Target, an OB-fold nucleic acid binding domain-containing protein from Enterobacteriaceae: RYEDRTQLYKIGDLLPAIYATVEGEVLNCNISFGGRRMMTCQISDGTGILTMRFFNFNAAMKNSLATGRRVTAYGEIKRGNHGAEIIH

Starting binder, a nanobody: QVQLVESGGGLAKPGGSLRLSCVATGTIYSIDVLGWYRQAPGKDRELVAEIILDFLKIYADSVKGRFTISRDDAKNAVYLQMSDLKSEDTAVYYCNIRMEVRSGGRVTDKQYWGQGTRVTVSS

Computed backbone of the complex, before any changes:
Amino acid sequence: RYEDRTQLYKIGDLLPAIYATVEGEVLNCNISFGGRRMMTCQISDGTGILTMRFFNFNAAMKNSLATGRRVTAYGEIKRGNHGAEIIH
Amino acid sequence: QVQLVESGGGLAKPGGSLRLSCVATGTIYSIDVLGWYRQAPGKDRELVAEIILDFLKIYADSVKGRFTISRDDAKNAVYLQMSDLKSEDTAVYYCNIRMEVRSGGRVTDKQYWGQGTRVTVSS
């Protein structure tokens, strides 16, 4: 599915249940093994922190999401325990 | 074995546009990271753009706003739309894909490079 992804949202303005494109710098990207194996990456644009969670991932993806990298992300915004997140 | 076939390079004027294409053929598994790199004479190869899965994009600062990366999974293809070309964009452009390969019960990550396509931006 393809939608207009040219409108950037500030992370601090995100609301649940919308589709949004944001741009931010990777703060961290960690793998956890509690319950189901998951990779959690956080990005910030200075107005907030967006969490991205991946249940299917590999080393190439983690290496591309290195701390300090600027990334553009698109997806449905959900509310997590620590604010806005995209689950993939 | 995977082969990458690049096309779309050539000569452009400043301010012009080119579209690079890269098609992967062979034994293709799920491709996770696709990208374009470039190397100008006397310089190191540098990242131009990457797309991770279908929703995360990374661009070099020098091309952001001018270049767009996209993928077409039905064709196992990655594209680079280049607009507002400048002389500093002159380089050989290389397609790169990274994917998991499954063989003998093992999962390994493999990286494949194209042969390169030359882009020259000159008045």

The site spans a helical stretch of the target from Ala59 to Ser64, adjoining loops, and strands carrying Met52, Phe54, Arg69 to Tyr74 and His88. Both chains are numbered sequentially, without an antibody numbering scheme. Every structure and binding outcome here is predicted, and none is measured. Each design makes changes to the parent, the best binder so far.

Problem: What does Leu53Phe, in the binder's CDR2, do to the starting design?

Solution: The predicted effect is strongly positive, and this becomes the parent. Leucine lies against target Met61 and His88; phenylalanine keeps both and adds target Phe54, plausibly a good partner for an aromatic ring. Binder Ile31 also settles against target Asn56, Phe57 and Asn58, although binder Asp32 loses its hydrogen bond to Asn58.

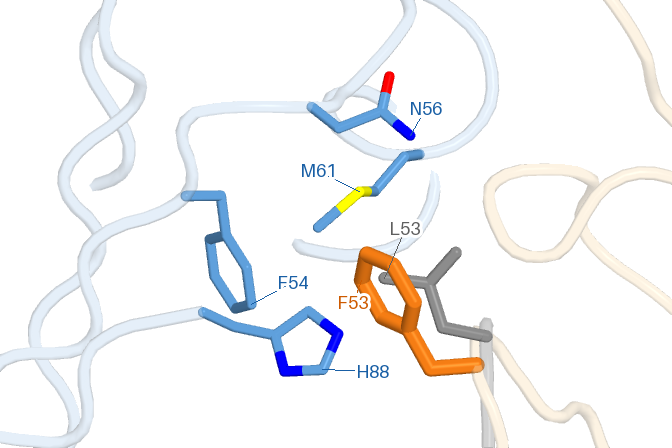
Leu53Phe, with the old side chain gray, the new one orange, and target Phe54, Met61 and His88 blue. Each close-up shows one of several predicted models, with close polar atoms joined by dashes; only those that persist from model to model count as bonds in the text.

Problem: How does Phe55Trp, also in CDR2, compare?

Solution: It is predicted to be harmless but no improvement, so the parent stays. Phenylalanine touches target Phe54, Tyr74 and His88 and forms a backbone hydrogen bond with Tyr74. Tryptophan preserves all this, reaches target Met52, Ala73 and Ile86, and hydrogen-bonds to His88. The contacts do not explain why nothing is gained.

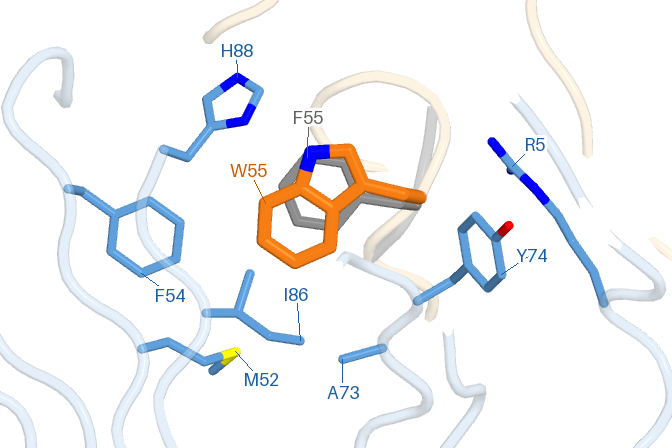
Phe55Trp with target Met52, Phe54, Tyr74 and His88.

Problem: What follows from combining Ile31Phe in CDR1, Phe55Pro in CDR2 and Asp109Ser in CDR3?

Solution: This is a far poorer predicted binder, with no reliable placement on the target, and it is dropped. Proline lacks both the aromatic ring and the backbone NH, so it may disrupt the pairing with target Tyr74. However, Ile31's loop contacts and Asp109's hydrogen bond to target Asn63 are also at stake, so no single change can be blamed.

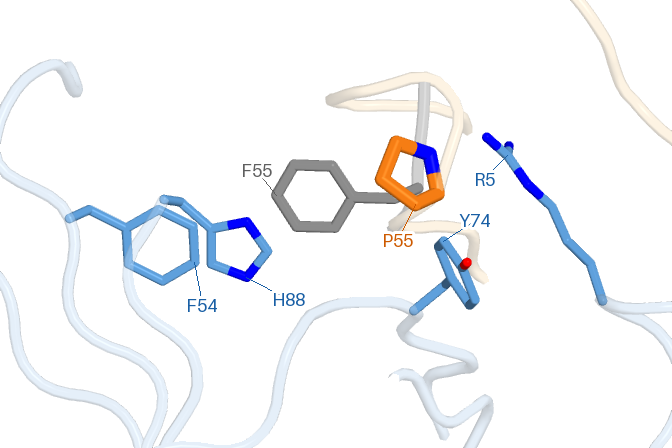
Phe55Pro with target Phe54, Tyr74 and His88.

Problem: What about Phe53Pro on its own?

Solution: It comes out far behind in the prediction and is discarded. The ring that lay against target Phe54, Met61 and His88 is gone, and the complex can no longer be modelled with confidence. Lost packing and a constrained CDR2 backbone are both plausible causes.

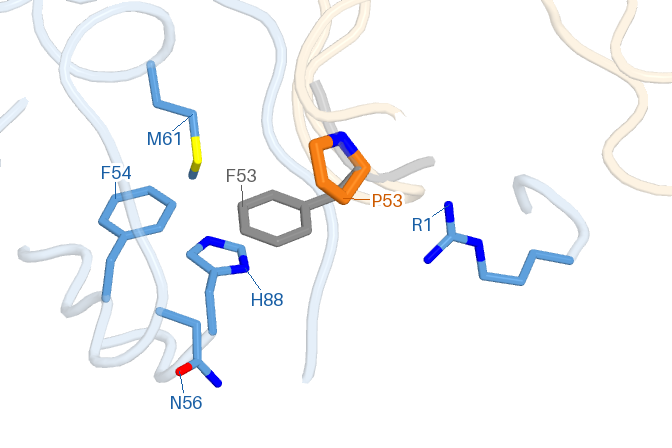
Phe53Pro with target Phe54, Met61 and His88.

Problem: How does the binder fare with Lys57Tyr in CDR2, plus Arg98Leu and Glu100Ile in CDR3?

Solution: It is predicted to bind much more weakly, and the parent stands. Tyr57 keeps the backbone hydrogen bond with target Thr72. Leu98 removes a positive charge near target Arg69 but only grazes target Asn58. Ile100 touches target Asn56, giving up glutamate's contact with Asn58 and hydrogen bond to the target's Ala59 backbone. The binder shifts and Ile31 loses its loop contacts, though which change is responsible is unclear.

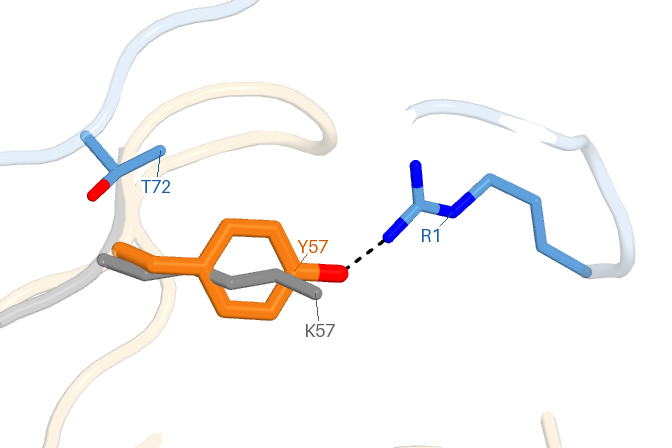
Lys57Tyr with target Arg1 and Thr72.

Problem: What is the effect of Asp109Glu, which lengthens a CDR3 side chain by one carbon?

Solution: The change is predicted to be helpful and is carried forward. Glutamate keeps aspartate's hydrogen bond to target Asn63 and also rests on target Ala60, so the extra length seems to add packing while preserving the polar contact. Binder Asp32 regains its hydrogen bond to target Asn58.

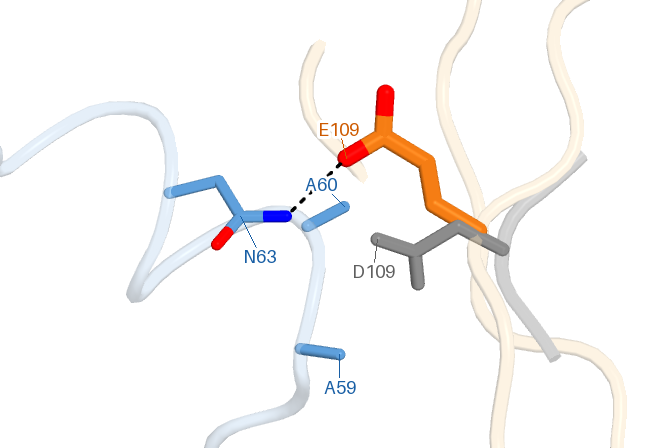
Asp109Glu with target Ala59, Ala60 and Asn63.

Problem: What happens when Tyr29Asp and Val33Pro, both in CDR1, accompany Phe55Trp?

Solution: The design comes out ahead in the prediction, and all three changes enter the parent. Asp29 brushes target Asn56, whereas tyrosine had no consistent partner. Pro33 keeps valine's contact with target Ala60 and trades Ser64 for the more hydrophobic Met61. Trp55 again reaches target Met52 and Ala73 and hydrogen-bonds to His88, while binder Glu50 loses its salt bridge to target Arg69. Tryptophan alone was neutral earlier, so the credit belongs to the combination.

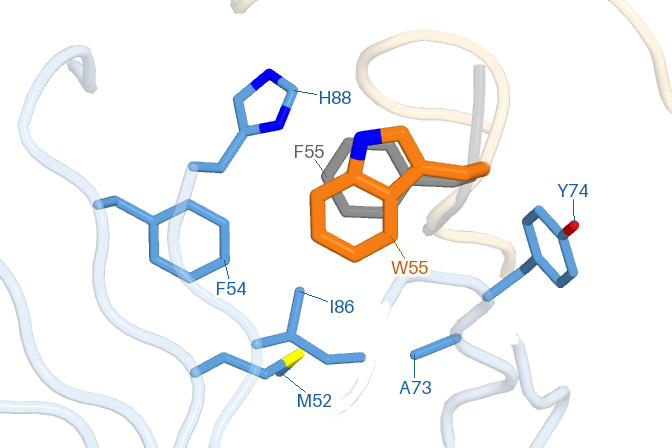
Phe55Trp, within the combined design, with target Met52, Phe54, Ala73 and His88.

Problem: How does the new parent respond to Leu56Tyr in CDR2?

Solution: The predicted effect is strongly negative, so leucine stays. It sits among target Met52, Phe54, Leu65, Val71 and Ala73, a hydrophobic pocket. Tyrosine retains Leu65 and Val71 and hydrogen-bonds to the target's Ser64 backbone, but leaves the rest, and binder Trp55 loses Met52 and Ala73. The larger, more polar side chain probably fits the pocket badly.

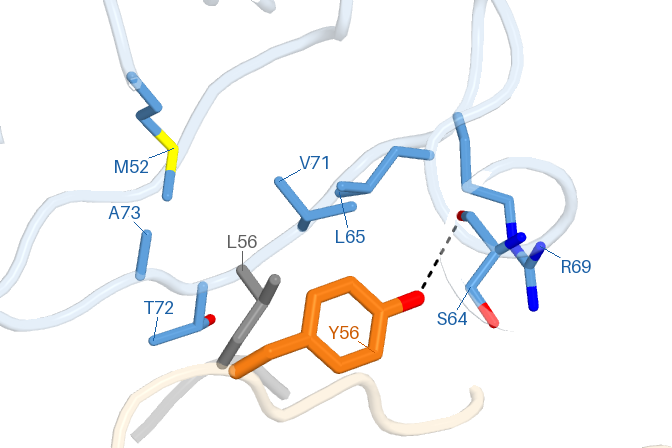
Leu56Tyr with target Met52, Ser64, Leu65 and Val71.

Problem: What comes of shortening a CDR2 side chain with Ile52Val?

Solution: Predicted binding is essentially unchanged, and the parent keeps isoleucine. Both residues lie against target Met61, suggesting that the extra carbon matters little.

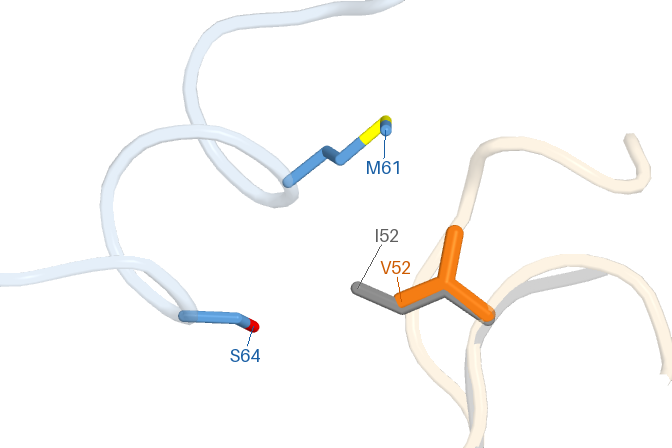
Ile52Val with target Met61 and Ser64.

Problem: Where do Ile31Leu, Phe53Gly and Arg98His, one in each CDR, leave the binder?

Solution: They leave a much poorer predicted binder, which is set aside. Leu31 only skims target Asn58, where isoleucine covered Asn56 to Asn58. Gly53 has no side chain to meet target Phe54 and Met61. His98 touches target Ala60 but lacks the hydrogen bonds that arginine makes in this parent to the Ala60 backbone and target Ser64. Any of these losses could contribute.

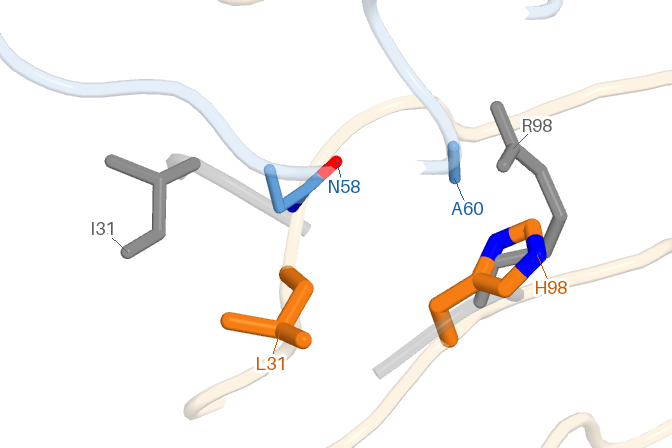
Ile31Leu and Arg98His with target Asn58 and Ala60, the old binder overlaid on the new pose.

Problem: In the current parent, what does the reversal Phe53Leu do?

Solution: It is predicted to be very harmful, and phenylalanine remains. Leucine touches target Phe54 and His88 but not Met61, and binder Ile31 comes away from target Asn56, Phe57 and Asn58. This mirrors the first design and suggests that the ring helps seat CDR1 as well as making its own contacts.

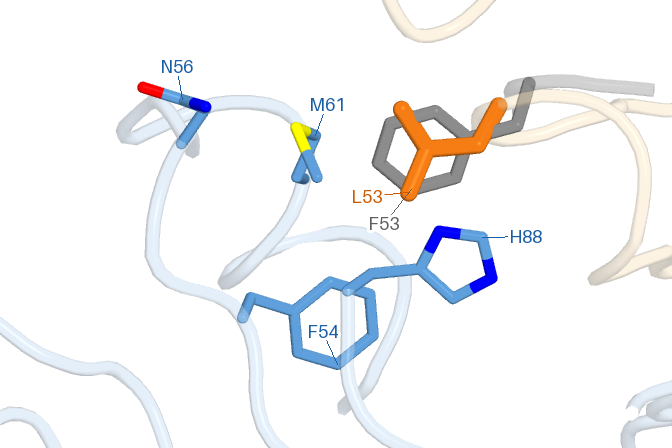
Phe53Leu with target Phe54, Met61 and His88.

Problem: What is the outcome of Glu109Tyr in CDR3?

Solution: The design falls far behind in the prediction, so glutamate is kept. Tyrosine still rests on target Ala60 and adds Asn58, but loses the hydrogen bond to target Asn63. Aspartate and glutamate both make that bond, which seems to be worth more than added bulk.

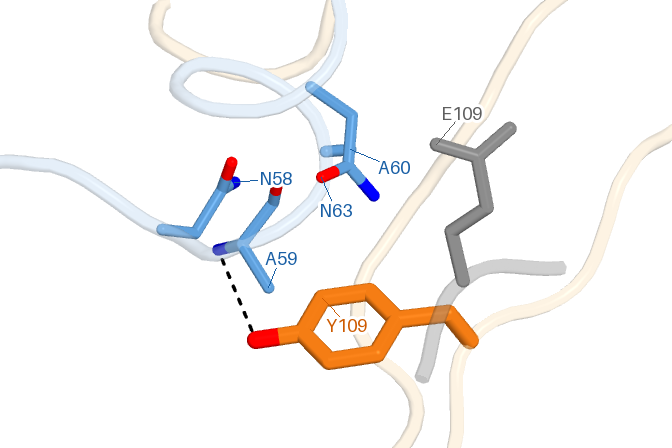
Glu109Tyr with target Asn58, Ala60 and Asn63.

Problem: How does Trp55Asp affect the binder?

Solution: The variant is predicted to bind far more weakly, finds no dependable pose, and is abandoned. Tryptophan covers target Met52, Phe54, Ala73, Tyr74 and His88. A small charged group is probably ill suited to this largely nonpolar surface, which accepts either aromatic residue tried.

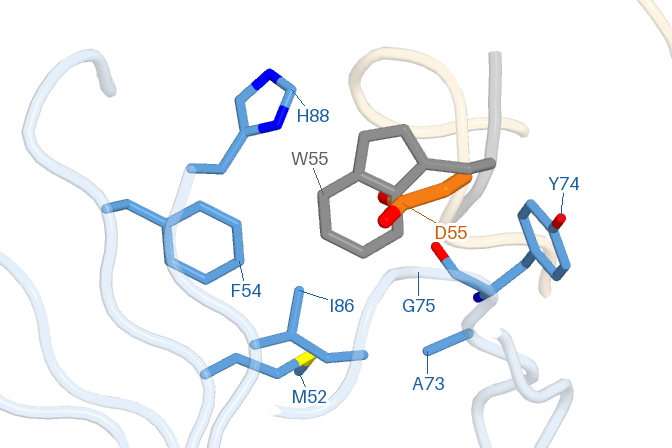
Trp55Asp overlaid on the parent's pose, with target Met52, Phe54, Tyr74 and His88.

Problem: What results from Ile31Asn in CDR1 together with Leu56Val and Lys57Arg in CDR2?

Solution: The predicted effect is negative, and none is kept. Asn31 stays on the target loop, hydrogen-bonding to Asn56 and Asn58. Val56 reaches only target Phe54 within leucine's pocket. Arg57 preserves the backbone bond with target Thr72 but brings its positive charge near target Arg5. An underfilled pocket and repulsion are both plausible, but these changes cannot be separated.

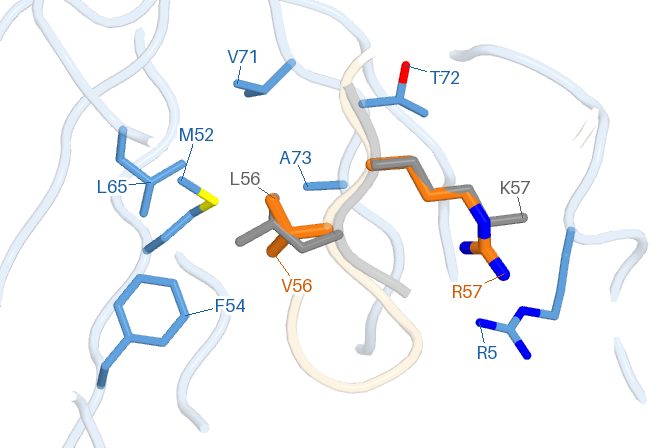
Leu56Val and Lys57Arg with target Arg5, Phe54, Leu65 and Thr72.

Problem: And Arg98Trp alone, in CDR3?

Solution: This is a poorer predicted binder, so arginine stays. Tryptophan leans on target Ala60 without arginine's hydrogen bonds to the Ala60 backbone and target Ser64. Binder Ile31 also loses target Asn56 and Phe57. A long, flexible hydrogen-bond donor appears to suit this helix better than a rigid ring.

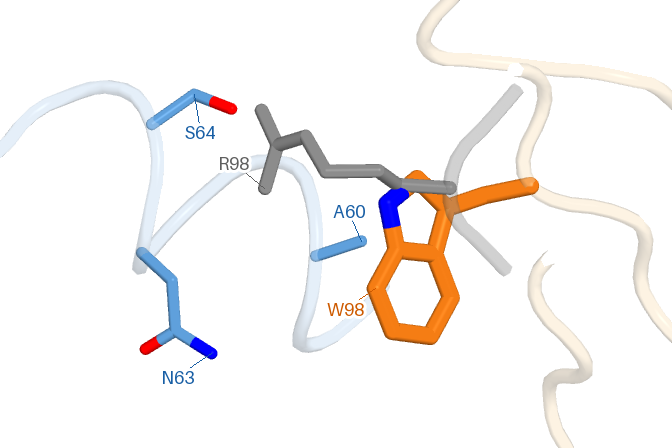
Arg98Trp with target Ala60, Asn63 and Ser64.

Problem: What difference does Val107Thr make in CDR3?

Solution: The prediction is about level, and the parent is retained. The two similarly shaped residues each just graze target Ala59, so the added hydroxyl probably has little to act on.

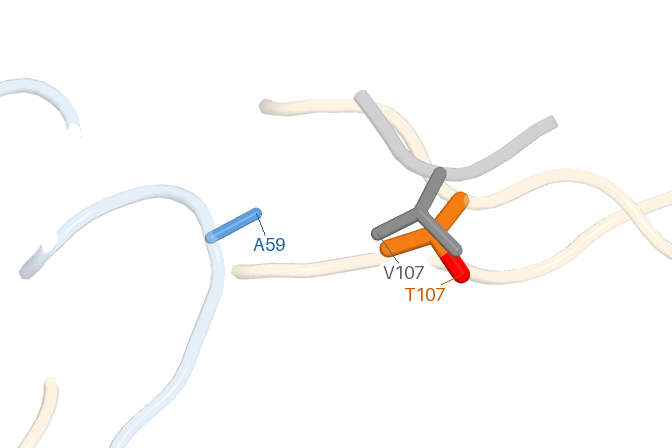
Val107Thr with target Ala59.

The best design overall carries Tyr29Asp, Val33Pro, Leu53Phe, Phe55Trp and Asp109Glu. It has a confidently modelled interface and is predicted to bind far more tightly than the starting nanobody.

Its sequence: QVQLVESGGGLAKPGGSLRLSCVATGTIDSIDPLGWYRQAPGKDRELVAEIIFDWLKIYADSVKGRFTISRDDAKNAVYLQMSDLKSEDTAVYYCNIRMEVRSGGRVTEKQYWGQGTRVTVSS

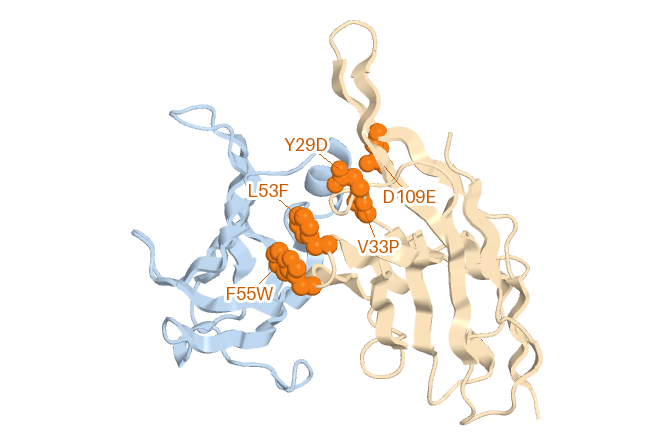
The final complex, with the target pale blue, the binder pale orange, and side chains that differ from the start as orange spheres.

Against this target, the predictions favor a hydrophobic CDR2 core: phenylalanine at binder position 53 against target Phe54 and Met61, tryptophan or phenylalanine at 55 beside target His88, and leucine at 56 in the pocket between target Met52 and Leu65. Binder residues 55 and 57 pair through their backbones with target Tyr74 and Thr72, and binder Ile31 covers the target's Asn56 to Asn58 loop. Along the helix, the predictions favor long polar side chains, with binder Arg98 bonding to target Ala60 and Ser64, and binder Glu109 to target Asn63. Binder positions 52 and 107 tolerate the conservative changes tried. The predictions argue against leucine or proline at 53, aspartate at 55, tyrosine at 56, and aromatic replacements that sacrifice the hydrogen bonds at 98 or 109.